The binder covers a mostly helical surface on a MarR family transcriptional regulator from Alphaproteobacteria. One target helix runs through the site, offering prolines, alanines and leucines for packing, with a lysine near one end and glutamates near the other. Neighbouring strands extend the surface and contribute an aspartate.

Target sequence: MQVFGAHYDGCCHLRATDALLAPRLHLDLSDYLPYLINRVGSALVTRFSGQALAGTRLNIATWRVLAALSSKAPLRQIDIAEITSTEVSTMSRLVTRLVHMGLVSRTRSTRSNREVVVDLTPKAAALVAQLIPIAEELQATAMQGLSKQELALVKRALRRMHENLTRAQA

Starting binder sequence: MTDEQLDRLVDRLLEVYARSGGDPDDPEAAAEALRIVREFAARHGLPAERVTEDKVRFLMEAFRRMGVRPGDGYRAFRRRAAR

Predicted structure:
Amino acid sequence: MQVFGAHYDGCCHLRATDALLAPRLHLDLSDYLPYLINRVGSALVTRFSGQALAGTRLNIATWRVLAALSSKAPLRQIDIAEITSTEVSTMSRLVTRLVHMGLVSRTRSTRSNREVVVDLTPKAAALVAQLIPIAEELQATAMQGLSKQELALVKRALRRMHENLTRAQA
Amino acid sequence: MTDEQLDRLVDRLLEVYARSGGDPDDPEAAAEALRIVREFAARHGLPAERVTEDKVRFLMEAFRRMGVRPGDGYRAFRRRAAR
């Protein structure tokens, strides 16, 4: 005998609201925005790693350092960490690895060894020039079926959400 | 692409940069560098049509910023810059 639900399977006057007498806690992941964001991000990383980074010595973390430098080099090491949302100690290790690979150079301030400035070598600039087109192609694939207006809205919303989550509390 | 293939690409581009007299804005050098980078991309199954002049100019500026002299090989430049 069914005593819940909105259906009349062998029962008379059950109302849909009767199914709510025992509250439940759940999160519908398919409609949960952070989960949707993570799924898109994971798919992009998987595709980029397979199409662009396979056969190189780069991984997504070192690639993100190079990508940040490609748009605005040279940068302080601390600024790269902020741009890539990477912890400072992790960023120091990534930069050291990239120096050993011949892909970046670093310079210390004459007054402070903690102020490290990083730039791309010509080898890294050549590599980035080859890999950015793949990133552009993947973005175009992800945008299929979206209007320019929808894409602009998505980008604006994501920037606002990042600001909300990183704003210092007053 | 292999590290050796990338090194050879950089050496070819350095020759173009050197023929320009170290001018990253030289239009003949930019056009030749663009052809070289696109040919490399096509040979490796990469989207050659998305390689644009701005990416090539970015690359040529990297030679200038790092103080690469006309006539240097990339490996010779790296040895001088290692510190």
């Amino acid at each position: 005998m069914q005593v819940f639900g909105a259906h009349y399977d062998g029962c008379c006057h059950l109302r849909a609201t009767d199914a709510l007498l025992a509250p439940r806690l759940h999160l519908d992941l398919s409609d949960y925005l952070p989960y949707l964001i993570n799924r898109v991000g994971s798919a992009l990383v998987t595709r980029f790693s397979g199409q662009a980074l396979a056969g190189t010595r780069l991984n997504i973390a070192t690639w993100r350092v190079l990508a940040a430098l490609s748009s605005k080099a040279p940068l302080r090491q601390i600024d790269i960490a902020e741009i890539t949302s990477t912890e400072v100690s992790t960023m120091s290790r990534l930069v050291t690895r990239l120096v050993h690979m011949g892909l970046v150079s670093r310079t210390r301030s004459t007054r402070s060894n903690r102020e490290v400035v990083v730039d791309l070598t010509p080898k890294a600039a050549a590599l980035v020039a080859q890999l950015i087109p793949i990133a552009e192609e993947l973005q175009a694939t992800a945008m299929q079926g979206l209007s320019k207006q929808e894409l602009a809205l998505v980008k604006r919303a994501l920037r606002r959400m990042h600001e909300n989550l990183t704003r210092a509390q007053a | 692409m292999t590290d050796e293939q990338l090194d050879r690409l950089v050496d070819r581009l350095l020759e173009v940069y050197a023929r320009s007299g170290g001018d990253p804005d030289d239009p003949e050098a930019a056009a030749e560098a663009l052809r070289i980078v696109r040919e490399f991309a096509a040979r490796h199954g990469l989207p050659a049509e998305r390689v644009t002049e701005d990416k090539v100019r970015f690359l040529m500026e990297a030679f200038r910023r790092m103080g690469v002299r006309p006539g240097d090989g990339y490996r010779a430049f790296r040895r001088r810059a290692a510190r």

The binder is an 83-residue, four-helix minibinder whose first and third helices supply much of the interface. Each step mutates the incumbent, the best design so far, and is judged against it. Residues belong to the binder unless identified as the target's. All structures and effects on binding are computed rather than measured, and may be mistaken.

## Step 1: Positions 18, 65, 66 and 74

Ala18Glu + Arg65Asn + Met66Arg + Tyr74Phe ranks lower than the starting design. On helix 3, the salt bridge to target Asp119 passes from position 65 to Arg66, which also hydrogen-bonds to the backbone of target Leu120. Positions 66 and 74 both stop packing against target Pro122, while position 18 has no steady contact either way. The relocated charge may not repay the lost nonpolar contact.

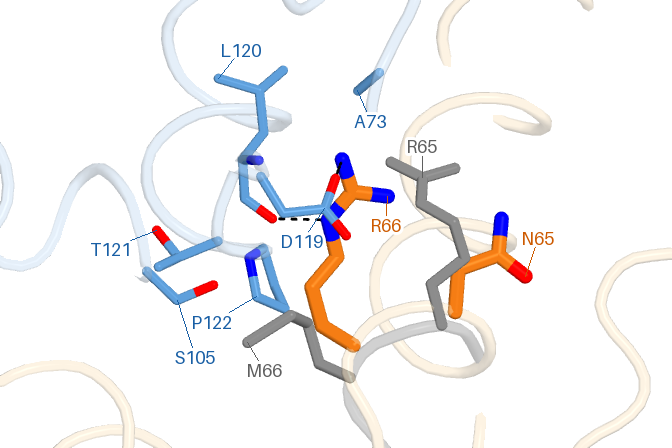
Met66Arg and Arg65Asn near target Asp119, Leu120 and Pro122, with old side chains in gray, new ones in orange and target residues in blue. Dashes in these pictures mark polar contacts in a single prediction; only those that persist from model to model count as bonds in the text.

## Step 2: Position 73

With Gly73Ser, the modelled interface improves, and this design becomes the incumbent. Neither residue at this loop position makes lasting contact with the target. Elsewhere, Met1 gains a backbone hydrogen bond to target Gly55, and Val37 exchanges its hydrogen bond to target Gln130 for packing. Serine is less flexible than glycine, so it may act indirectly by restraining the loop.

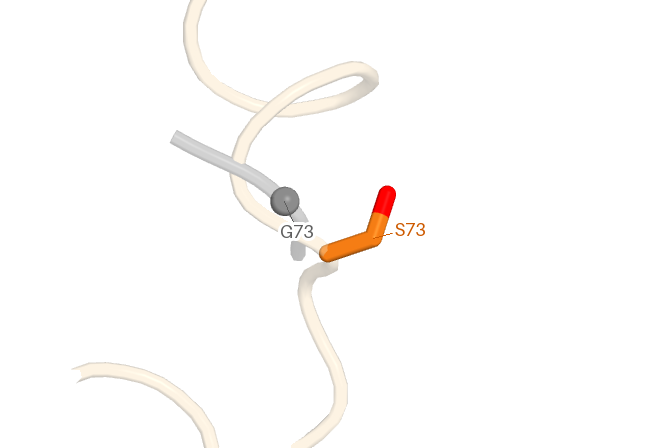
Gly73Ser, with no target residue near enough to be drawn.

## Step 3: Positions 51 and 63

Val51Ala + Phe63Leu ranks far lower and is discarded. In the incumbent, loop residue Val51 only grazes the target helix, while Phe63 on helix 3 rests against target Pro122. The mutant cannot be placed reliably on the target. Both side chains shrink, which could loosen the interface or the binder's own core.

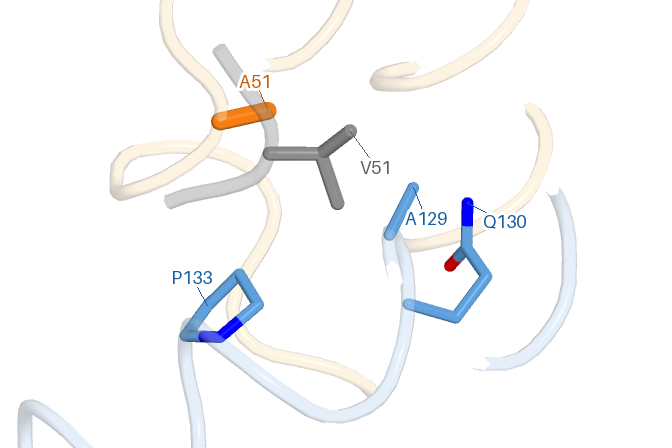
Val51Ala beside target Ala129, Gln130 and Pro133.

## Step 4: Position 10

Val10Ile is expected to hurt badly, so valine stays. Both side chains reach from helix 1 to target Pro122 and Lys123. Elsewhere, Leu6 loses target Leu127 and Ala41 loses target Gln130, while Pro47 gains target Pro133. The extra methyl group may crowd a snug site, but these shifts do not explain so large a penalty.

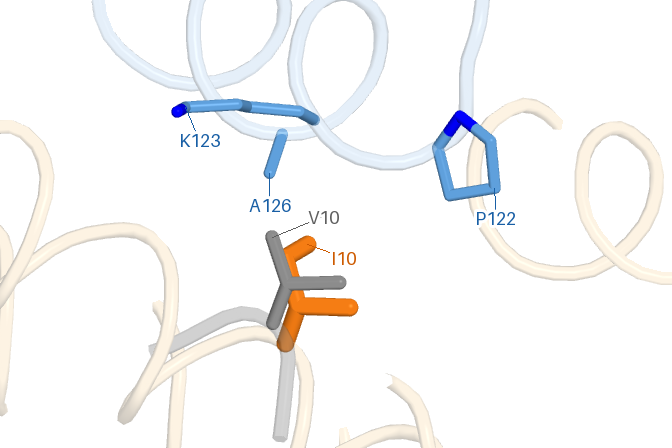
Val10Ile facing target Pro122, Lys123 and Ala126.

## Step 5: Positions 50, 58, 59 and 66

The modelled interface deteriorates sharply with Arg50Val + Phe58Leu + Leu59Gln + Met66Leu. The incumbent's Arg50 forms a salt bridge with target Glu137, and the other three residues form a hydrophobic face on helix 3, covering target Leu120, Pro122, Ala125 and Ala126. No dependable bound arrangement emerges for the mutant. Polar glutamine may suit the target's alanines poorly, though no single mutation can be blamed.

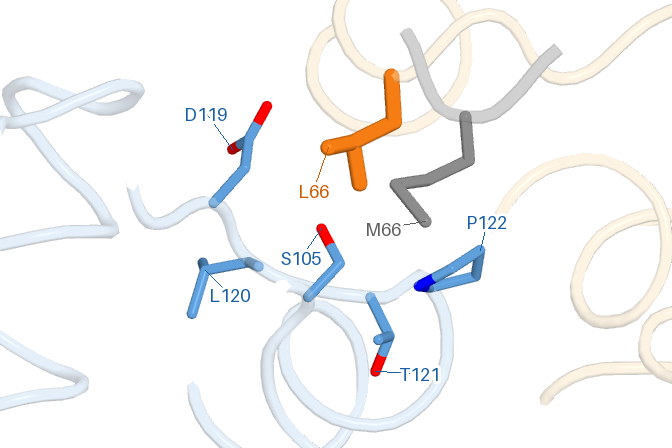
Met66Leu near target Ser105 and the stretch from Asp119 to Pro122.

## Step 6: Positions 37 and 66

Val37Ser + Met66Phe ranks higher, and both mutations are carried forward. On helix 2, Ser37 replaces valine's packing against target Gln130 with a hydrogen bond from its backbone. Phe66 keeps methionine's contacts with target Ser105, Thr121 and Pro122 and extends to target Asp119 and Leu120. A broad aromatic ring plausibly covers this patch more fully, although either mutation could supply the gain.

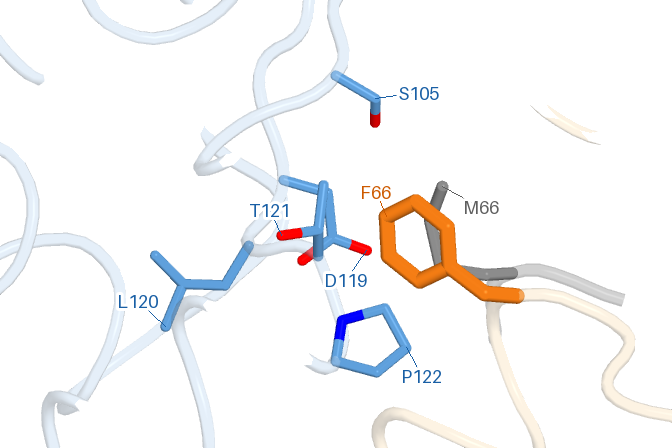
Met66Phe with target Ser105, Asp119, Leu120, Thr121 and Pro122.

## Step 7: Position 3

Asp3Asn leaves the ranking about level and is not adopted. At the start of helix 1, a salt bridge to target Lys123 becomes a hydrogen bond. Asp7 still pairs with that lysine, which may be why a neutral partner suffices here.

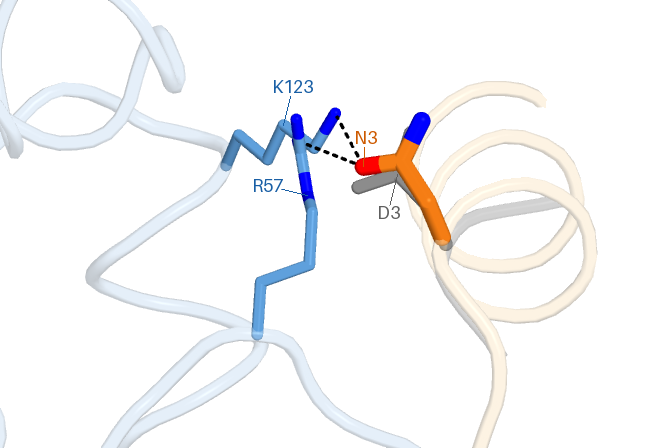
Asp3Asn beside target Arg57 and Lys123.

## Step 8: Position 6

Leu6Met ranks lower. Leucine on helix 1 nestles among target Lys123, Ala126 and Leu127, whereas methionine keeps the alanine and leucine contacts but loses the lysine. Both are hydrophobic, so the difference probably lies in shape, with branched leucine filling the site better than a flexible, linear chain.

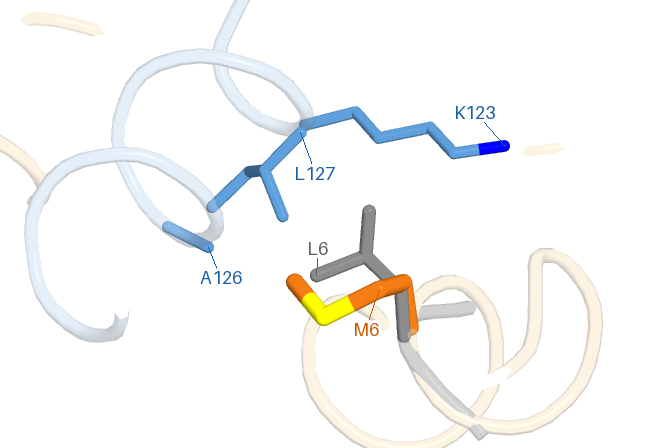
Leu6Met among target Lys123, Ala126 and Leu127.

## Step 9: Position 37

Ser37Asn is expected to make little difference, and the incumbent stands. Asparagine retains the backbone hydrogen bond to target Gln130 and also bonds to it through its side chain. Polar groups must give up water to pair with each other, which may cancel the benefit.

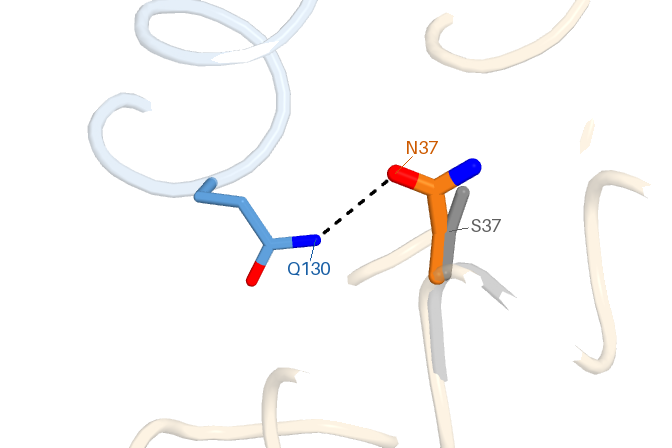
Ser37Asn next to target Gln130.

## Step 10: Positions 2, 9, 63 and 65

Thr2Ser + Leu9Arg + Phe63Gly + Arg65Lys ranks far below the incumbent. Beforehand, Thr2 brushes target Gly55, Leu9 lies against target Gln130, Phe63 covers target Pro122 and Arg65 pairs with target Asp119. The mutant's placement is too uncertain to read contacts from. Glycine is a plausible cause, since it removes a ring and tends to destabilize helices, but the charge introduced at position 9 could also contribute.

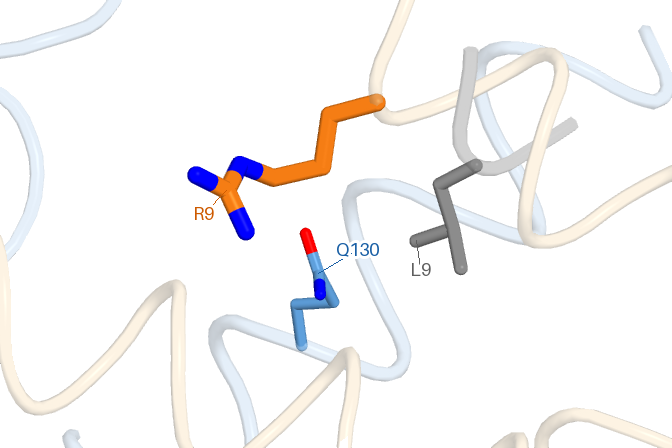
Leu9Arg next to target Gln130.

## Step 11: Position 50

Arg50Val alone makes the modelled interface deteriorate severely. The loop arginine lies along target Pro133, Glu136 and Glu137, an acidic patch suited to its charge, and with valine no convincing complex is predicted. Valine is therefore disfavored in this background, though whether through lost contact or an altered loop shape is unclear.

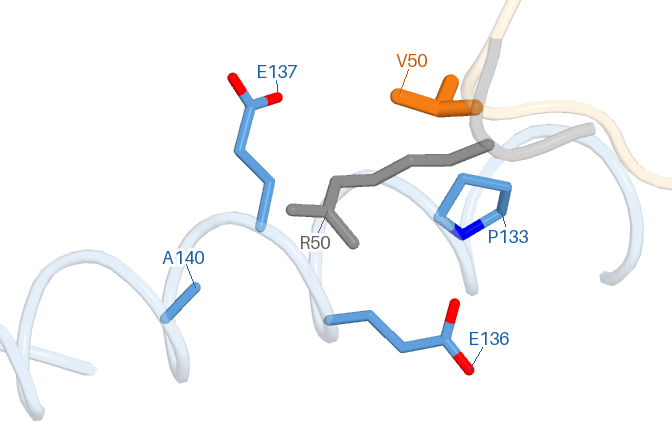
Arg50Val near target Pro133, Glu136 and Glu137.

## Step 12: Positions 7, 41, 66 and 77

Asp7Glu + Ala41Gly + Phe66Lys + Phe77Met is expected to hurt greatly. Glu7 preserves the salt bridge to target Lys123, position 41 stays marginal, and Met77 packs more fully against target Pro122. Lys66 hydrogen-bonds to target Ser105 but gives up the ring's contact with target Leu120 and Thr121. Reduced nonpolar coverage may be responsible, as may a glycine within helix 2.

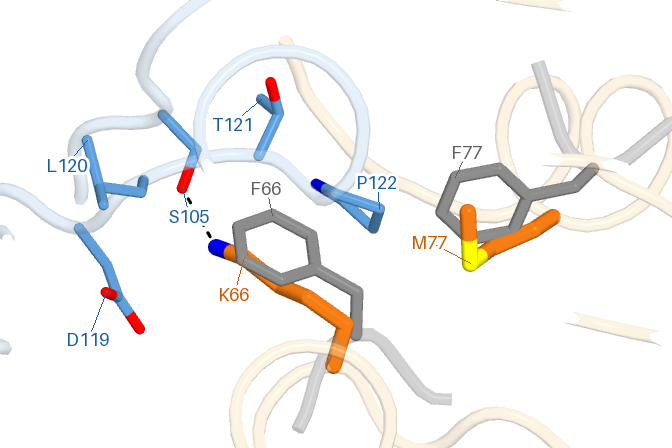
Phe66Lys and Phe77Met near target Ser105, Asp119 and Pro122.

## Step 13: Position 50

With Arg50Tyr, the design ranks lower. Tyrosine lies against target Pro133, Glu136 and Glu137 just as arginine does, and Val51 and Tyr74 even gain contacts, so lost packing does not explain the result. A bulky, uncharged ring may simply sit less comfortably beside the glutamates.

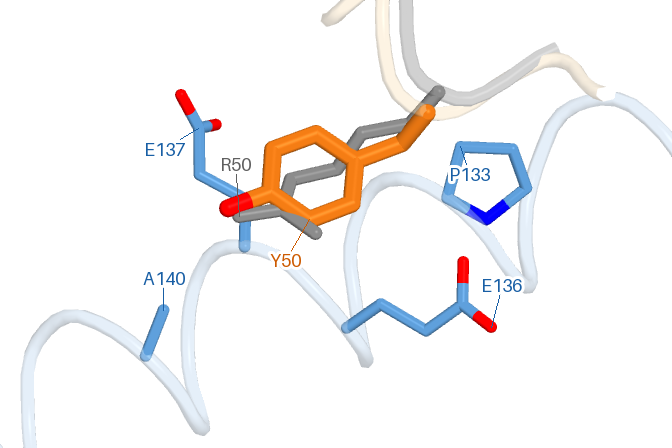
Arg50Tyr beside target Pro133, Glu136 and Glu137.

## Step 14: Positions 37, 50, 58 and 66

Ser37Leu + Arg50Val + Phe58Leu + Phe66Leu roughly ties with the incumbent and is not kept. Leu37 packs against target Gln130, Val50 meets target Pro133, Ile134 and Glu137, Leu58 loses steady contact, and Leu66 covers less than the ring does. Asp3 and Leu6 also lose contacts, perhaps offset by gains at Met1, Leu46 and Leu59. Arg50Val, so damaging alone, is tolerated here, which shows that its predicted effect depends on the rest of the sequence.

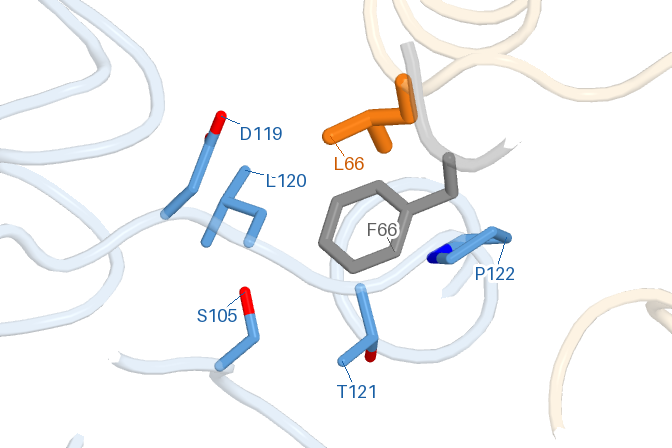
Phe66Leu facing target Leu120, Thr121 and Pro122.

## Step 15: Positions 2 and 65

The modelled interface deteriorates with Thr2Asn + Arg65Met. Position 2 only skims target Gly55 before and after, but uncharged Met65 loses the salt bridge to target Asp119 and finds no other partner. That loss is the likelier cause, although the mutations are not tested separately.

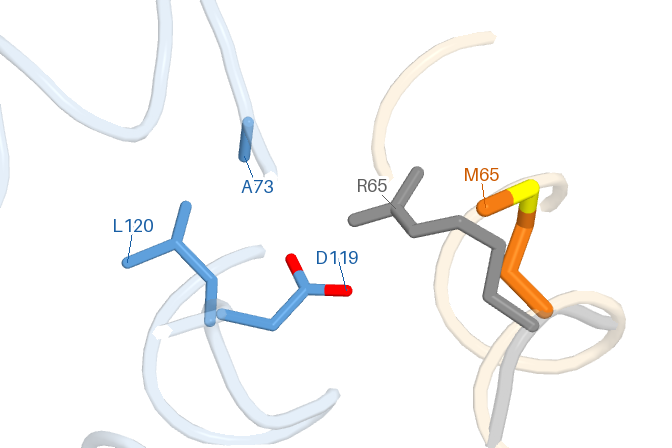
Arg65Met near target Ala73, Asp119 and Leu120.

## Step 16: Positions 50, 51, 59 and 77

Arg50Gly + Val51Ile + Leu59Ile + Phe77Trp is expected to help, and all four mutations enter the incumbent. Ile59 adds target Ala129 to its contacts with target Ala125 and Ala126. On helix 4, Trp77 settles against target Pro122, which phenylalanine only grazes, and Ala62 joins it. Gly50 and Ile51 hardly reach the target, but Glu49 no longer sits near the like charge of target Glu137. Fuller packing and a loop freed to avoid repulsion are both plausible explanations.

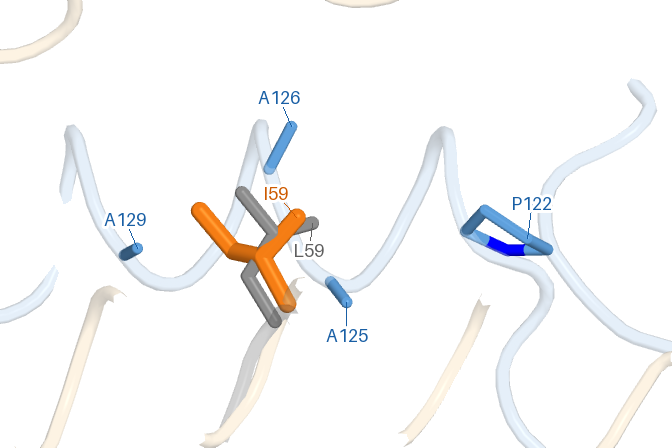
Leu59Ile with target Pro122, Ala125, Ala126 and Ala129.

## The resulting design

The design from step 16 is the best overall, ranking far higher than the start, and its interface is predicted with confidence. It carries Val37Ser + Arg50Gly + Val51Ile + Leu59Ile + Met66Phe + Gly73Ser + Phe77Trp.

Final binder sequence: MTDEQLDRLVDRLLEVYARSGGDPDDPEAAAEALRISREFAARHGLPAEGITEDKVRFIMEAFRRFGVRPGDSYRAWRRRAAR

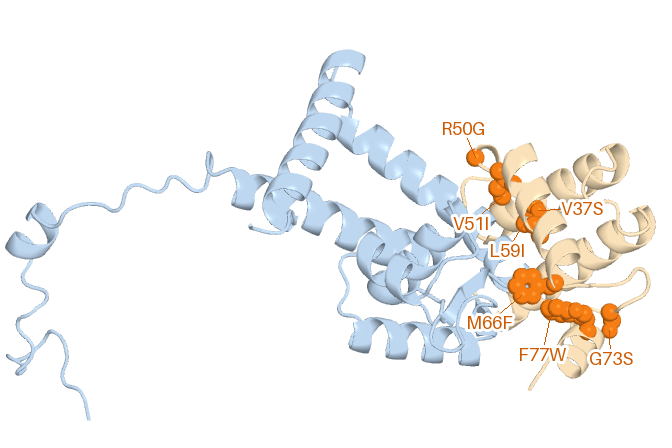
The whole final complex, with the target in pale blue, the binder in pale orange and side chains that differ from the start as orange spheres.

The predictions favor close hydrophobic coverage of target Pro122 and the alanine-rich helical face beyond it. Aromatic residues at binder positions 63, 66 and 77 surround the proline, while Phe58 and Ile59 cover the alanines, though these preferences all come from combined mutations. Helix 1 calls for precise shapes, with leucine preferred to methionine at position 6 and valine strongly preferred to isoleucine at 10.

Around this center, the favored designs pair Arg65 with target Asp119 and Asp7 with target Lys123. Position 3 accepts a neutral amide, and position 37, beside target Gln130, tolerates several side chains. In the loops, serine is favored over glycine at 73, and glycine serves at 50 alongside its companion mutations.

The predictions argue against valine or tyrosine as a lone change at 50. With less certainty, they also disfavor shrinking Phe63, removing the charge at 65, and placing polar or charged side chains at the packing positions 9, 59 and 66.